# A helical minibinder against a DUF2147 protein

The starting design, an 85-residue minibinder, lay with its third and fourth helices against the strands and loops of a DUF2147 domain-containing protein from Rhodobacterales.

Target sequence: MNKLFVGAVALMIAGPAFANEPYGIWRTITDDTGAHLLVDIHPCQNAEEKLCSTVTEVVNSDNPAAQELIGRAIFWDMEIVEENRWENGTVYDVLTDTNYDARVTLGKTAIRVEGCVSGFCDGQNWKRPE

Starting design: MLEFVKRYLAENYLSMSDSELAVVRAAIALLKLIEKKGAPSSKRDDAMKLLLMFIRRRIERGGKTSSPFARRVTQELKNLAAELQ

Structure prediction before any mutation:
């Protein structure tokens, strides 16, 4: 009787930490010409507690003027007001060339980016690129 | 802003539903009231931004909005008009 101990290695349960987070590349909805933007969501320069965004790519566009959007902010100066929710910043609507008070809400599969007038808000759901 | 709105409405008026036309009529009525009352420019900007939000949604949805959405925008325009009374 010798018993060989075969250590059962409990493989750690350090499964991937799927932290739902706002940072990184998101795609906007596809417009009626088939084009969309890729937007980087990142900490604001000089106010790293705030949320900002910057156009990094214009996808599937025949319009040379659309390439001028690269580097442009879409929303900025967003303040966290509760978990997964930012307010008190500004969002720019490229289509109408108009700024609105912004509201941003991070969900499980999308980030909702809204413009607001007097507390009435509407906007888009952005998704991670495929 | 104003020229984009005028062009869009002229080009799309005939395809709008009754609830969408109600948005346009409410926006025009509010803008006229703002001018009559001499309200601050911020009130005109809010009215125009609500109309632009309606137009943006319509474009995103292939040239139509739902009746509930259009009625909500109409109600917000009427709420602003009521504040000027």
């Amino acid at each position: 009787m010798n018993k060989l101990f075969v250590g059962a290695v409990a493989l750690m349960i350090a499964g991937p930490a799927f932290a739902n987070e706002p940072y990184g590349i998101w795609r906007t909805i596809t417009d009626d010409t088939g084009a969309h933007l890729l937007v980087d969501i990142h900490p604001c320069q000089n106010a790293e507690e705030k949320l900002c965004s910057t156009v990094t790519e214009v996808v599937n566009s025949d319009n040379p003027a659309a390439q001028e959007l690269i580097g442009r902010a879409i929303f900025w100066d967003m303040e966290i007001v509760e978990e997964n929710r930012w307010e008190n910043g500004t969002v720019y609507d490229v289509l109408t060339d108009t700024n609105y008070d912004a509201r941003v809400t991070l969900g499980k599969t999308a980030i909702r980016v809204e413009g607001c007038v007097s507390g009435f808000c509407d906007g888009q759901n952005w998704k991670r690129p495929e | 802003m104003l020229e984009f709105v005028k062009r869009y409405l002229a080009e799309n008026y005939l395809s709008m539903s009754d609830s969408e036309l109600a948005v346009v009529r409410a926006a025009i009525a509010l803008l006229k009231l703002i001018e009559k009352k001499g309200a601050p420019s911020s009130k005109r900007d809010d009215a125009m931004k609500l109309l632009l939000m309606f137009i943006r949604r319509r474009i995103e949805r292939g040239g139509k909005t739902s009746s509930p959405f259009a009625r909500r925008v109409t109600q917000e325009l009427k709420n602003l008009a009521a504040e000027l009374q």

Helix 3 supplied most of the interface, combining hydrophobic contacts around target Tyr100, Val117 and Phe120 with salt bridges to target Asp93 and Asp122. Helix 4 also covered target Phe120. All structures and outcomes here are a model's predictions, untested by experiment. Each set of changes was made to the best design so far and judged against it.

## Helix 3 and its neighbours

Design 1 combined D46P, R56L and I59L in helix 3 with F69I in helix 4. Binder Asp46 had touched target Val117, Arg56 had paired with target Asp93 and joined Ile59 against target Leu95, and Phe69 had met target Phe120 and Asp122. The predicted effect was strongly negative, with no reliable placement. Proline may have disturbed the helix, and leucine could not form the salt bridge.

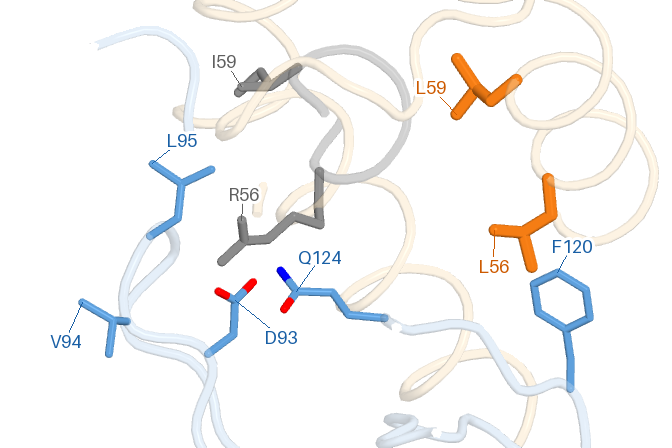
R56L and I59L overlaid on the earlier pose near target Asp93 and Leu95, with old side chains gray, new ones orange and target residues blue. These views use one predicted model apiece and draw its polar contacts as dashes; the discussion ignores those that don't recur across predictions.

Design 2 carried A22S, D46A, S67D and E76A. Binder Ala22 and Ser67 had no steady partners, while Asp46 and Glu76 touched target Val117 and Phe120, respectively. It performed about equally in silico and was not kept. Ala46 only grazed the target and Ala76 still reached target Phe120, suggesting that neither carboxylate was essential.

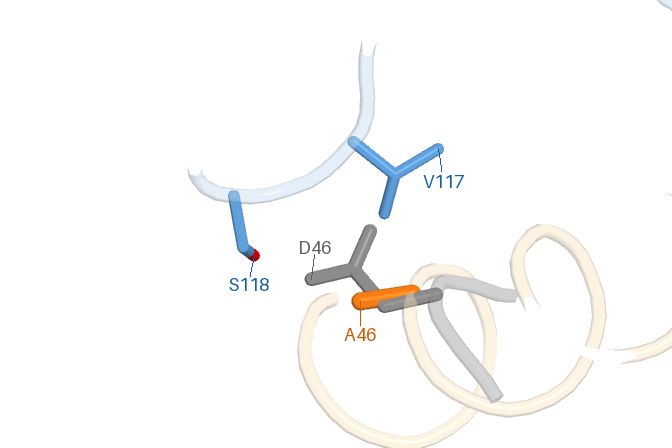
D46A beside target Val117 and Ser118.

Design 3 made K49H, R56K, R57N and E60V along helix 3. Binder Lys49 had lain across target Thr98, Tyr100 and Val117, hydrogen-bonding to the backbone of target Asn99. The arginines had paired with target Asp93 and Asp122, and Glu60 had met target Ile29 and Gln124. By the model, binding became far less likely, and no dependable pose emerged, perhaps because several polar anchors changed together.

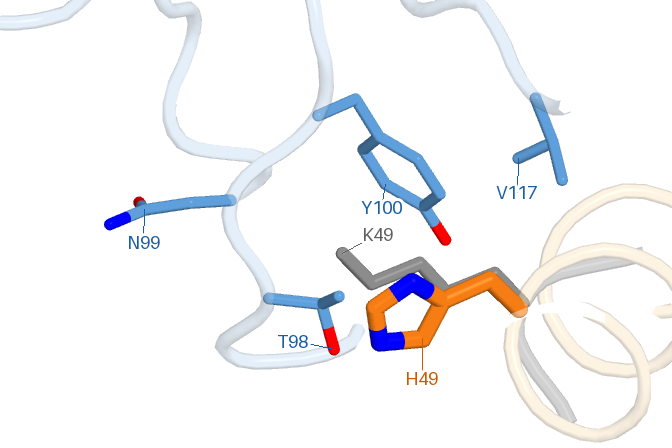
K49H near target Thr98, Asn99, Tyr100 and Val117.

In design 4, D46I and L50E replaced two neighbours of target Val117, of which Leu50 also touched target Phe120. It underperformed severely in silico and could not be placed with confidence. The cost of burying glutamate against two hydrophobic side chains is a plausible cause.

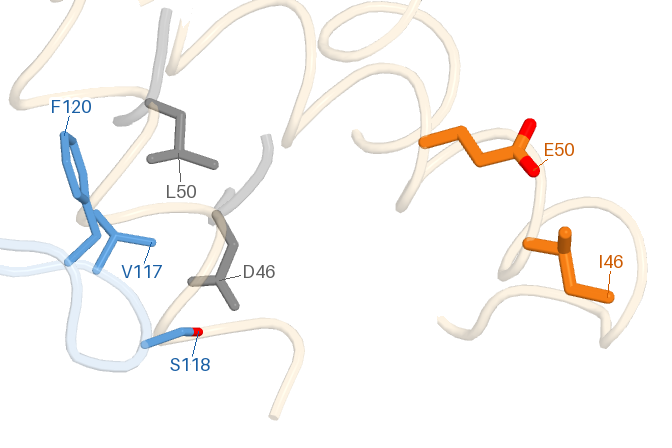
L50E and D46I overlaid on the earlier pose near target Val117 and Phe120.

Design 5 introduced K49R, M53L, I59V and E76L. Binder Met53, central in helix 3, had reached target Tyr100, Val117, Phe120, Cys121 and Asp122; Lys49, Ile59 and Glu76 adjoined target Tyr100, Leu95 and Phe120, respectively. Much weaker binding was predicted. Most contacts survived, but Leu53 missed target Cys121 and Asp122, and binder Leu50 left target Phe120. These modest losses did not clearly explain so large a drop.

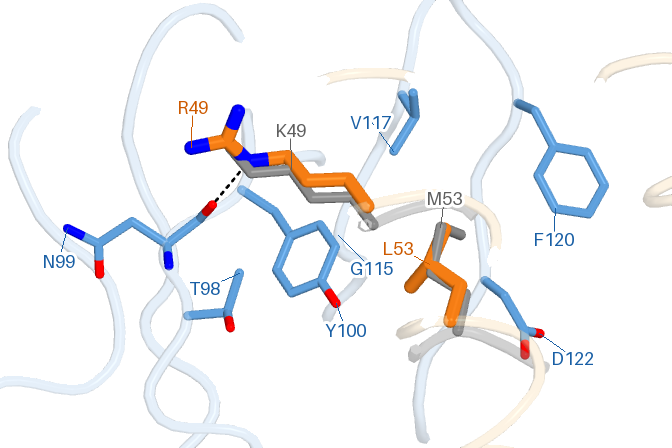
M53L and K49R among target Thr98, Tyr100, Val117 and Phe120.

Design 6 paired D46V, beside target Val117, with K49N, at the lysine spanning target Thr98 to Tyr100. The predicted effect was negative. Val46 made only glancing contact, Asn49 retained only target Val117, and binder Arg56 switched its salt bridge to target Asp122. Asparagine was probably too short to reach the strand that lysine had held.

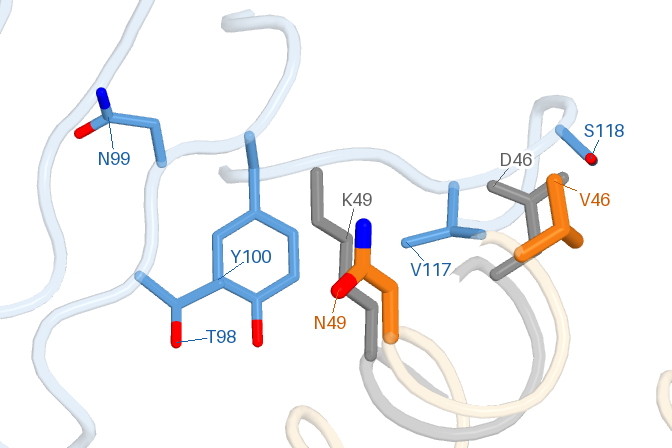
K49N and D46V near target Asn99, Tyr100 and Val117.

## The rim and the centre

Design 7 made M1S at the binder's amino terminus and L80I in helix 4, where the old residues had brushed target Thr98 and Ser118, respectively. It outperformed the start in silico and became the best design so far. Ser1 skimmed target Thr96 and Thr98, and Ile80 had no steady partner. Binder Lys49 gained a backbone hydrogen bond with target Tyr100 while losing target Val117. A subtle reseating may have helped, though neither change could be credited alone.

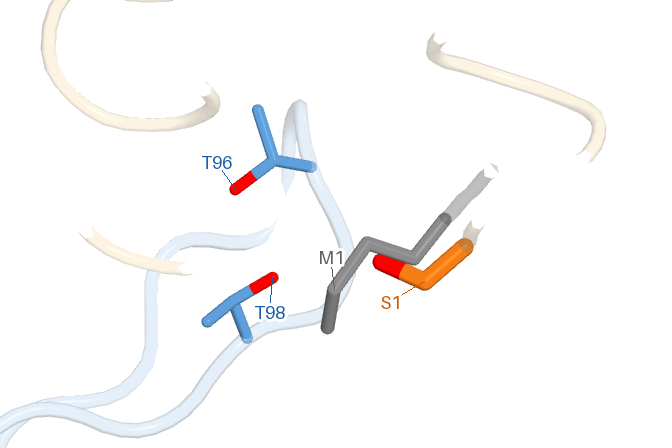
M1S beside target Thr96 and Thr98.

Design 8 added K49R, L50S, L52K and M53I to that background. Binder Leu52 had rested on target Thr96 and Thr98, and the others had covered the patch around target Tyr100, Val117 and Phe120. The model rated it far less likely to bind. The pose changed and all four positions lost steady contact, possibly because two polar replacements broke up the helix's hydrophobic face.

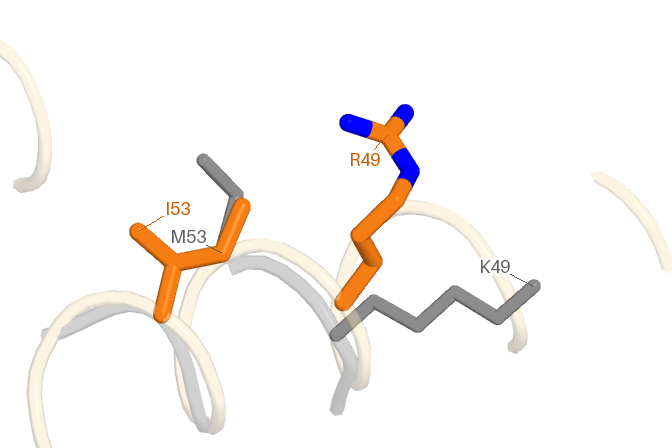
M53I and K49R, with the old binder superimposed on the new pose.

Design 9 combined L52F, R56L, E60L and G62L. Binder Leu52 had adjoined the target threonines, Arg56 and Glu60 had bonded to target Asp93 and Gln124, and loop residue Gly62 had no steady partner. Its predicted effect was strongly negative. Phe52 kept its neighbours, while Leu56 and Leu60 touched target Leu95 and Ile29 without the polar bonds. Losing those bonds, or glycine's flexibility, may have been responsible.

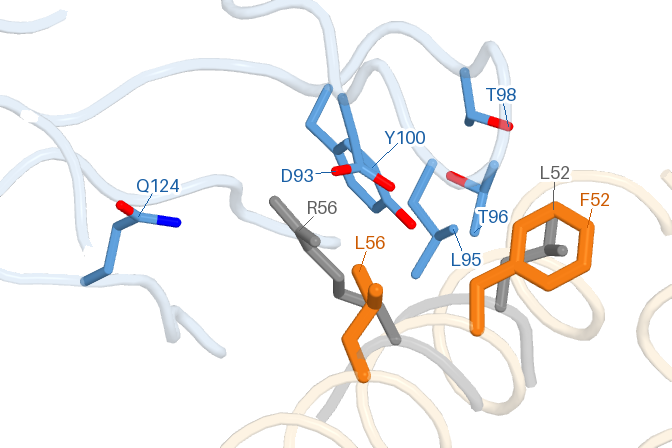
R56L and L52F near target Asp93, Leu95, Thr96 and Thr98.

Design 10 made F4D in helix 1 and D46E, at residues touching target Thr96 and Val117, respectively. It was predicted to bind more weakly. Glu46 added a hydrogen bond to target Ser118, but Asp4 lost contact. Removing the aromatic ring probably cost more than the new bond returned.

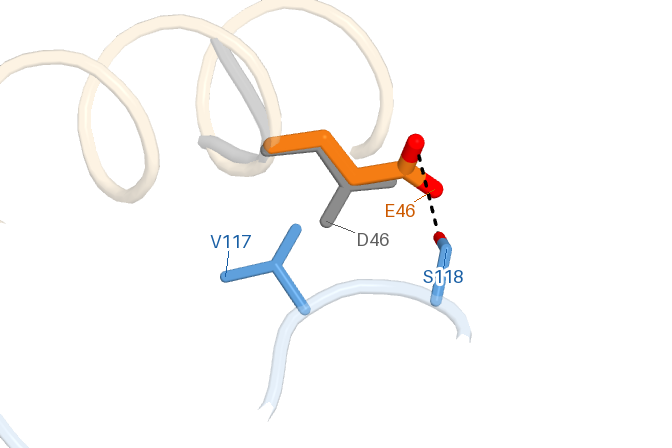
D46E beside target Val117 and Ser118.

Design 11 carried F4I, L50N, R56K and E60Q, at positions whose partners included target Thr96, Phe120, Asp93 and Gln124, respectively. It greatly underperformed in silico, leaving its placement uncertain. Polar asparagine facing the hydrophobic patch was one likely contributor.

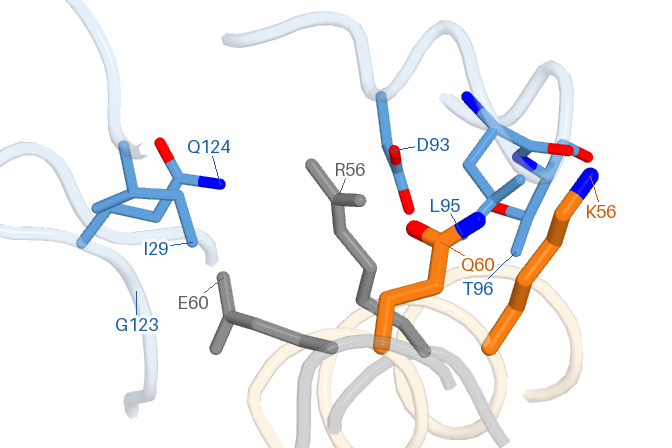
R56K and E60Q overlaid on the earlier pose near target Ile29, Asp93 and Gln124.

Design 12 introduced K49Y, L52Y, M53Q and G62K. The three helical residues had together covered target Thr96, Thr98, Tyr100 and Phe120, while the glycine lay outside the interface. Binding was much less likely by the model, which found no convincing arrangement. Two tyrosines may have crowded the interface as glutamine made its centre more polar.

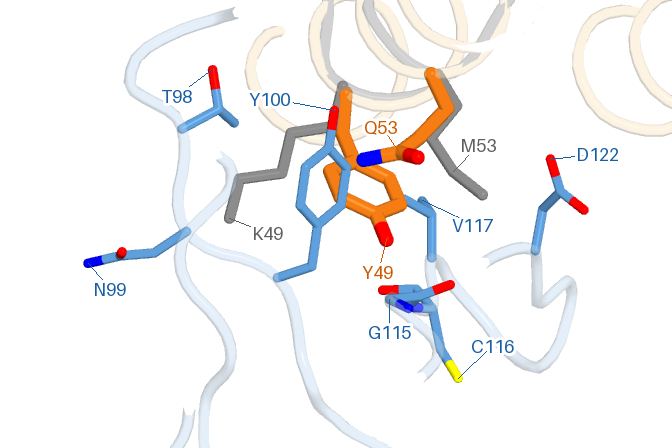
M53Q and K49Y overlaid on the earlier pose near target Thr98, Tyr100 and Val117.

Design 13 paired L52F, facing target Thr96 and Thr98, with R56S, facing target Asp93 and Leu95. The predicted effect was roughly neutral, and neither change was kept. Phe52 retained both threonines, Ser56 hydrogen-bonded to target Asp93, and binder Asp46 gained a bond to target Ser118. These bonds may have offset the missing salt bridge, and phenylalanine now looked an unlikely cause of design 9's decline.

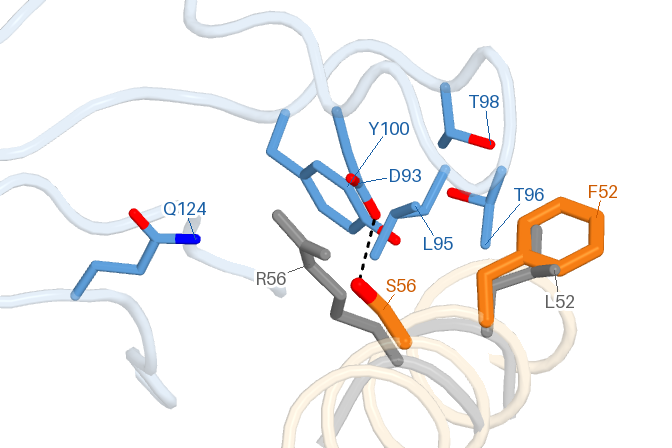
R56S and L52F near target Asp93, Thr96 and Thr98.

## Where helices 3 and 4 meet the target

Design 14 made L14S, K36E, M53I and E76A. Binder Leu14 and Lys36, in helices 1 and 2, had no steady target contacts; Met53 filled the central patch and Glu76 touched target Phe120. It was predicted to bind more tightly and became the best design so far, carrying all four changes forward.

Ile53 touched only target Tyr100 and Phe120, and Ala76 stayed against the latter. Target Ser118 gained a hydrogen bond from binder Asp46 and contact with binder Ile80, while binder Lys49 traded its backbone bond with target Tyr100 for contact with target Val117. Better seating against that edge is one possible reason. M53I had also appeared in design 8, a reminder that a group's outcome says little about any one member.

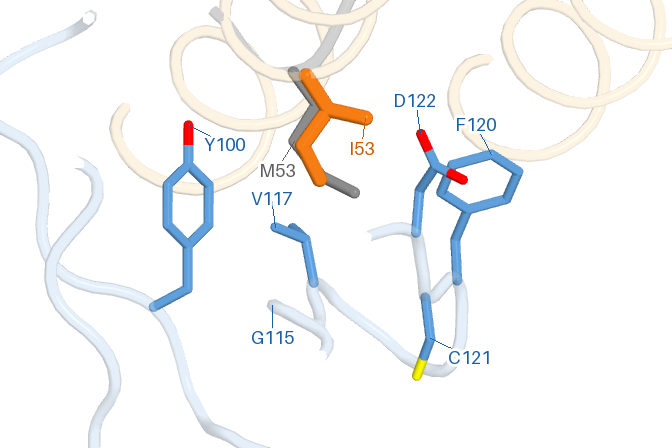
M53I among target Tyr100, Val117, Phe120 and Asp122.

Design 15 combined K49I, L50A, R56E and E60A, at residues that had engaged target Asn99, Phe120, Asp93 and Gln124, respectively. The predicted effect was sharply negative, with no trustworthy pose. Glu56 probably repelled target Asp93, while the other changes removed hydrogen-bonding groups and hydrophobic bulk.

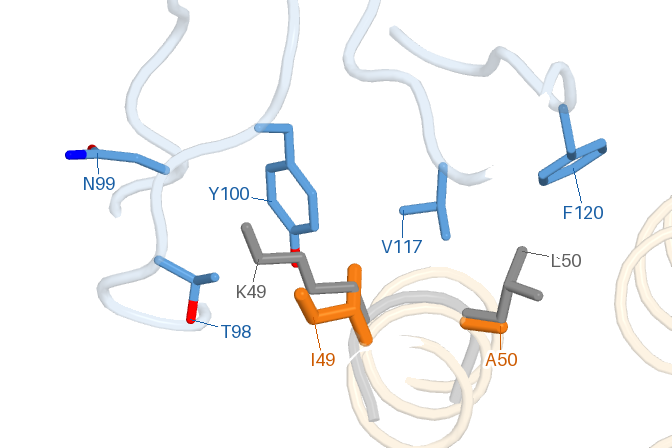
K49I and L50A near target Tyr100, Val117 and Phe120.

Design 16 made L50W, E60H, R72W and V73E. Binder Leu50 and Val73 had pressed against target Phe120, which Arg72 grazed, and Glu60 had bonded to target Gln124. Far weaker binding was predicted, and the orientation was unresolved. Bulky rings and a new carboxylate may have fitted poorly around the target phenylalanine.

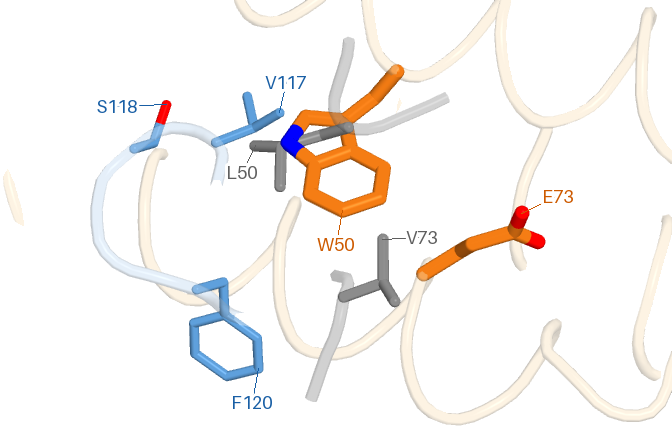
L50W and V73E near target Val117, Ser118 and Phe120.

Design 17 introduced L50R, L52M, R57S and V73T. Binder Leu50 and Val73 had flanked target Phe120, Leu52 had met the target threonines, and Arg57 had paired with target Asp122 despite lying near target Arg112. It underperformed by a wide margin in silico and lacked a credible pose. Charge in the hydrophobic patch and removal of a salt bridge could both have contributed.

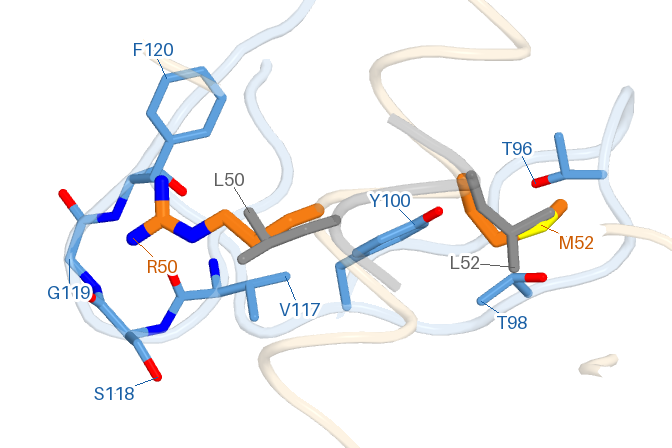
L52M and L50R overlaid on the earlier pose near target Thr96, Thr98, Val117 and Phe120.

## The whole interface

Design 14 was the best overall. With M1S, L14S, K36E, M53I, E76A and L80I, it outperformed the start in silico and had a confidently predicted interface.

Final design: SLEFVKRYLAENYSSMSDSELAVVRAAIALLKLIEEKGAPSSKRDDAMKLLLIFIRRRIERGGKTSSPFARRVTQALKNIAAELQ

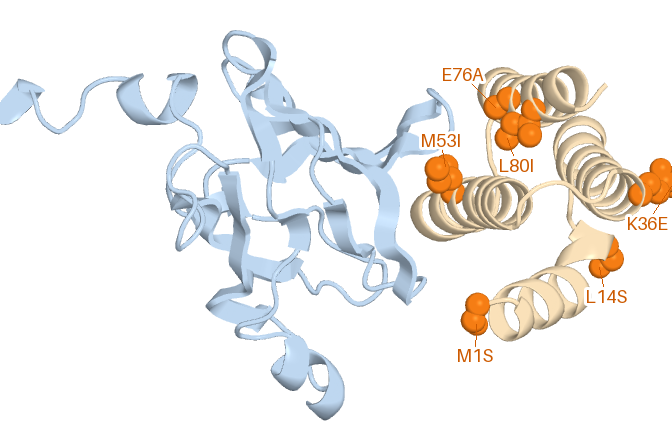
The final complex, with the target pale blue, the binder pale orange and side chains that differ from the start as orange spheres.

The predictions favored a hydrophobic centre of moderate bulk: binder Leu50 and isoleucine or methionine at 53 against the patch formed by target Tyr100, Val117 and Phe120, supported by binder Phe69 and Val73. Binder position 52 accepted leucine or phenylalanine, and positions 46 and 76 tolerated alanine.

Around that centre, they favored polar links from binder Lys49 to the target Asn99 backbone, Arg57 to target Asp122, Glu60 to target Gln124, and arginine or possibly serine at 56 to target Asp93. They argued against charge in the hydrophobic patch, an acid at binder position 4 or 56, and proline in helix 3. Every design that replaced binder Lys49, Leu50 or Glu60 underperformed in silico, so although none was changed alone, these are the residues the predictions most favor preserving.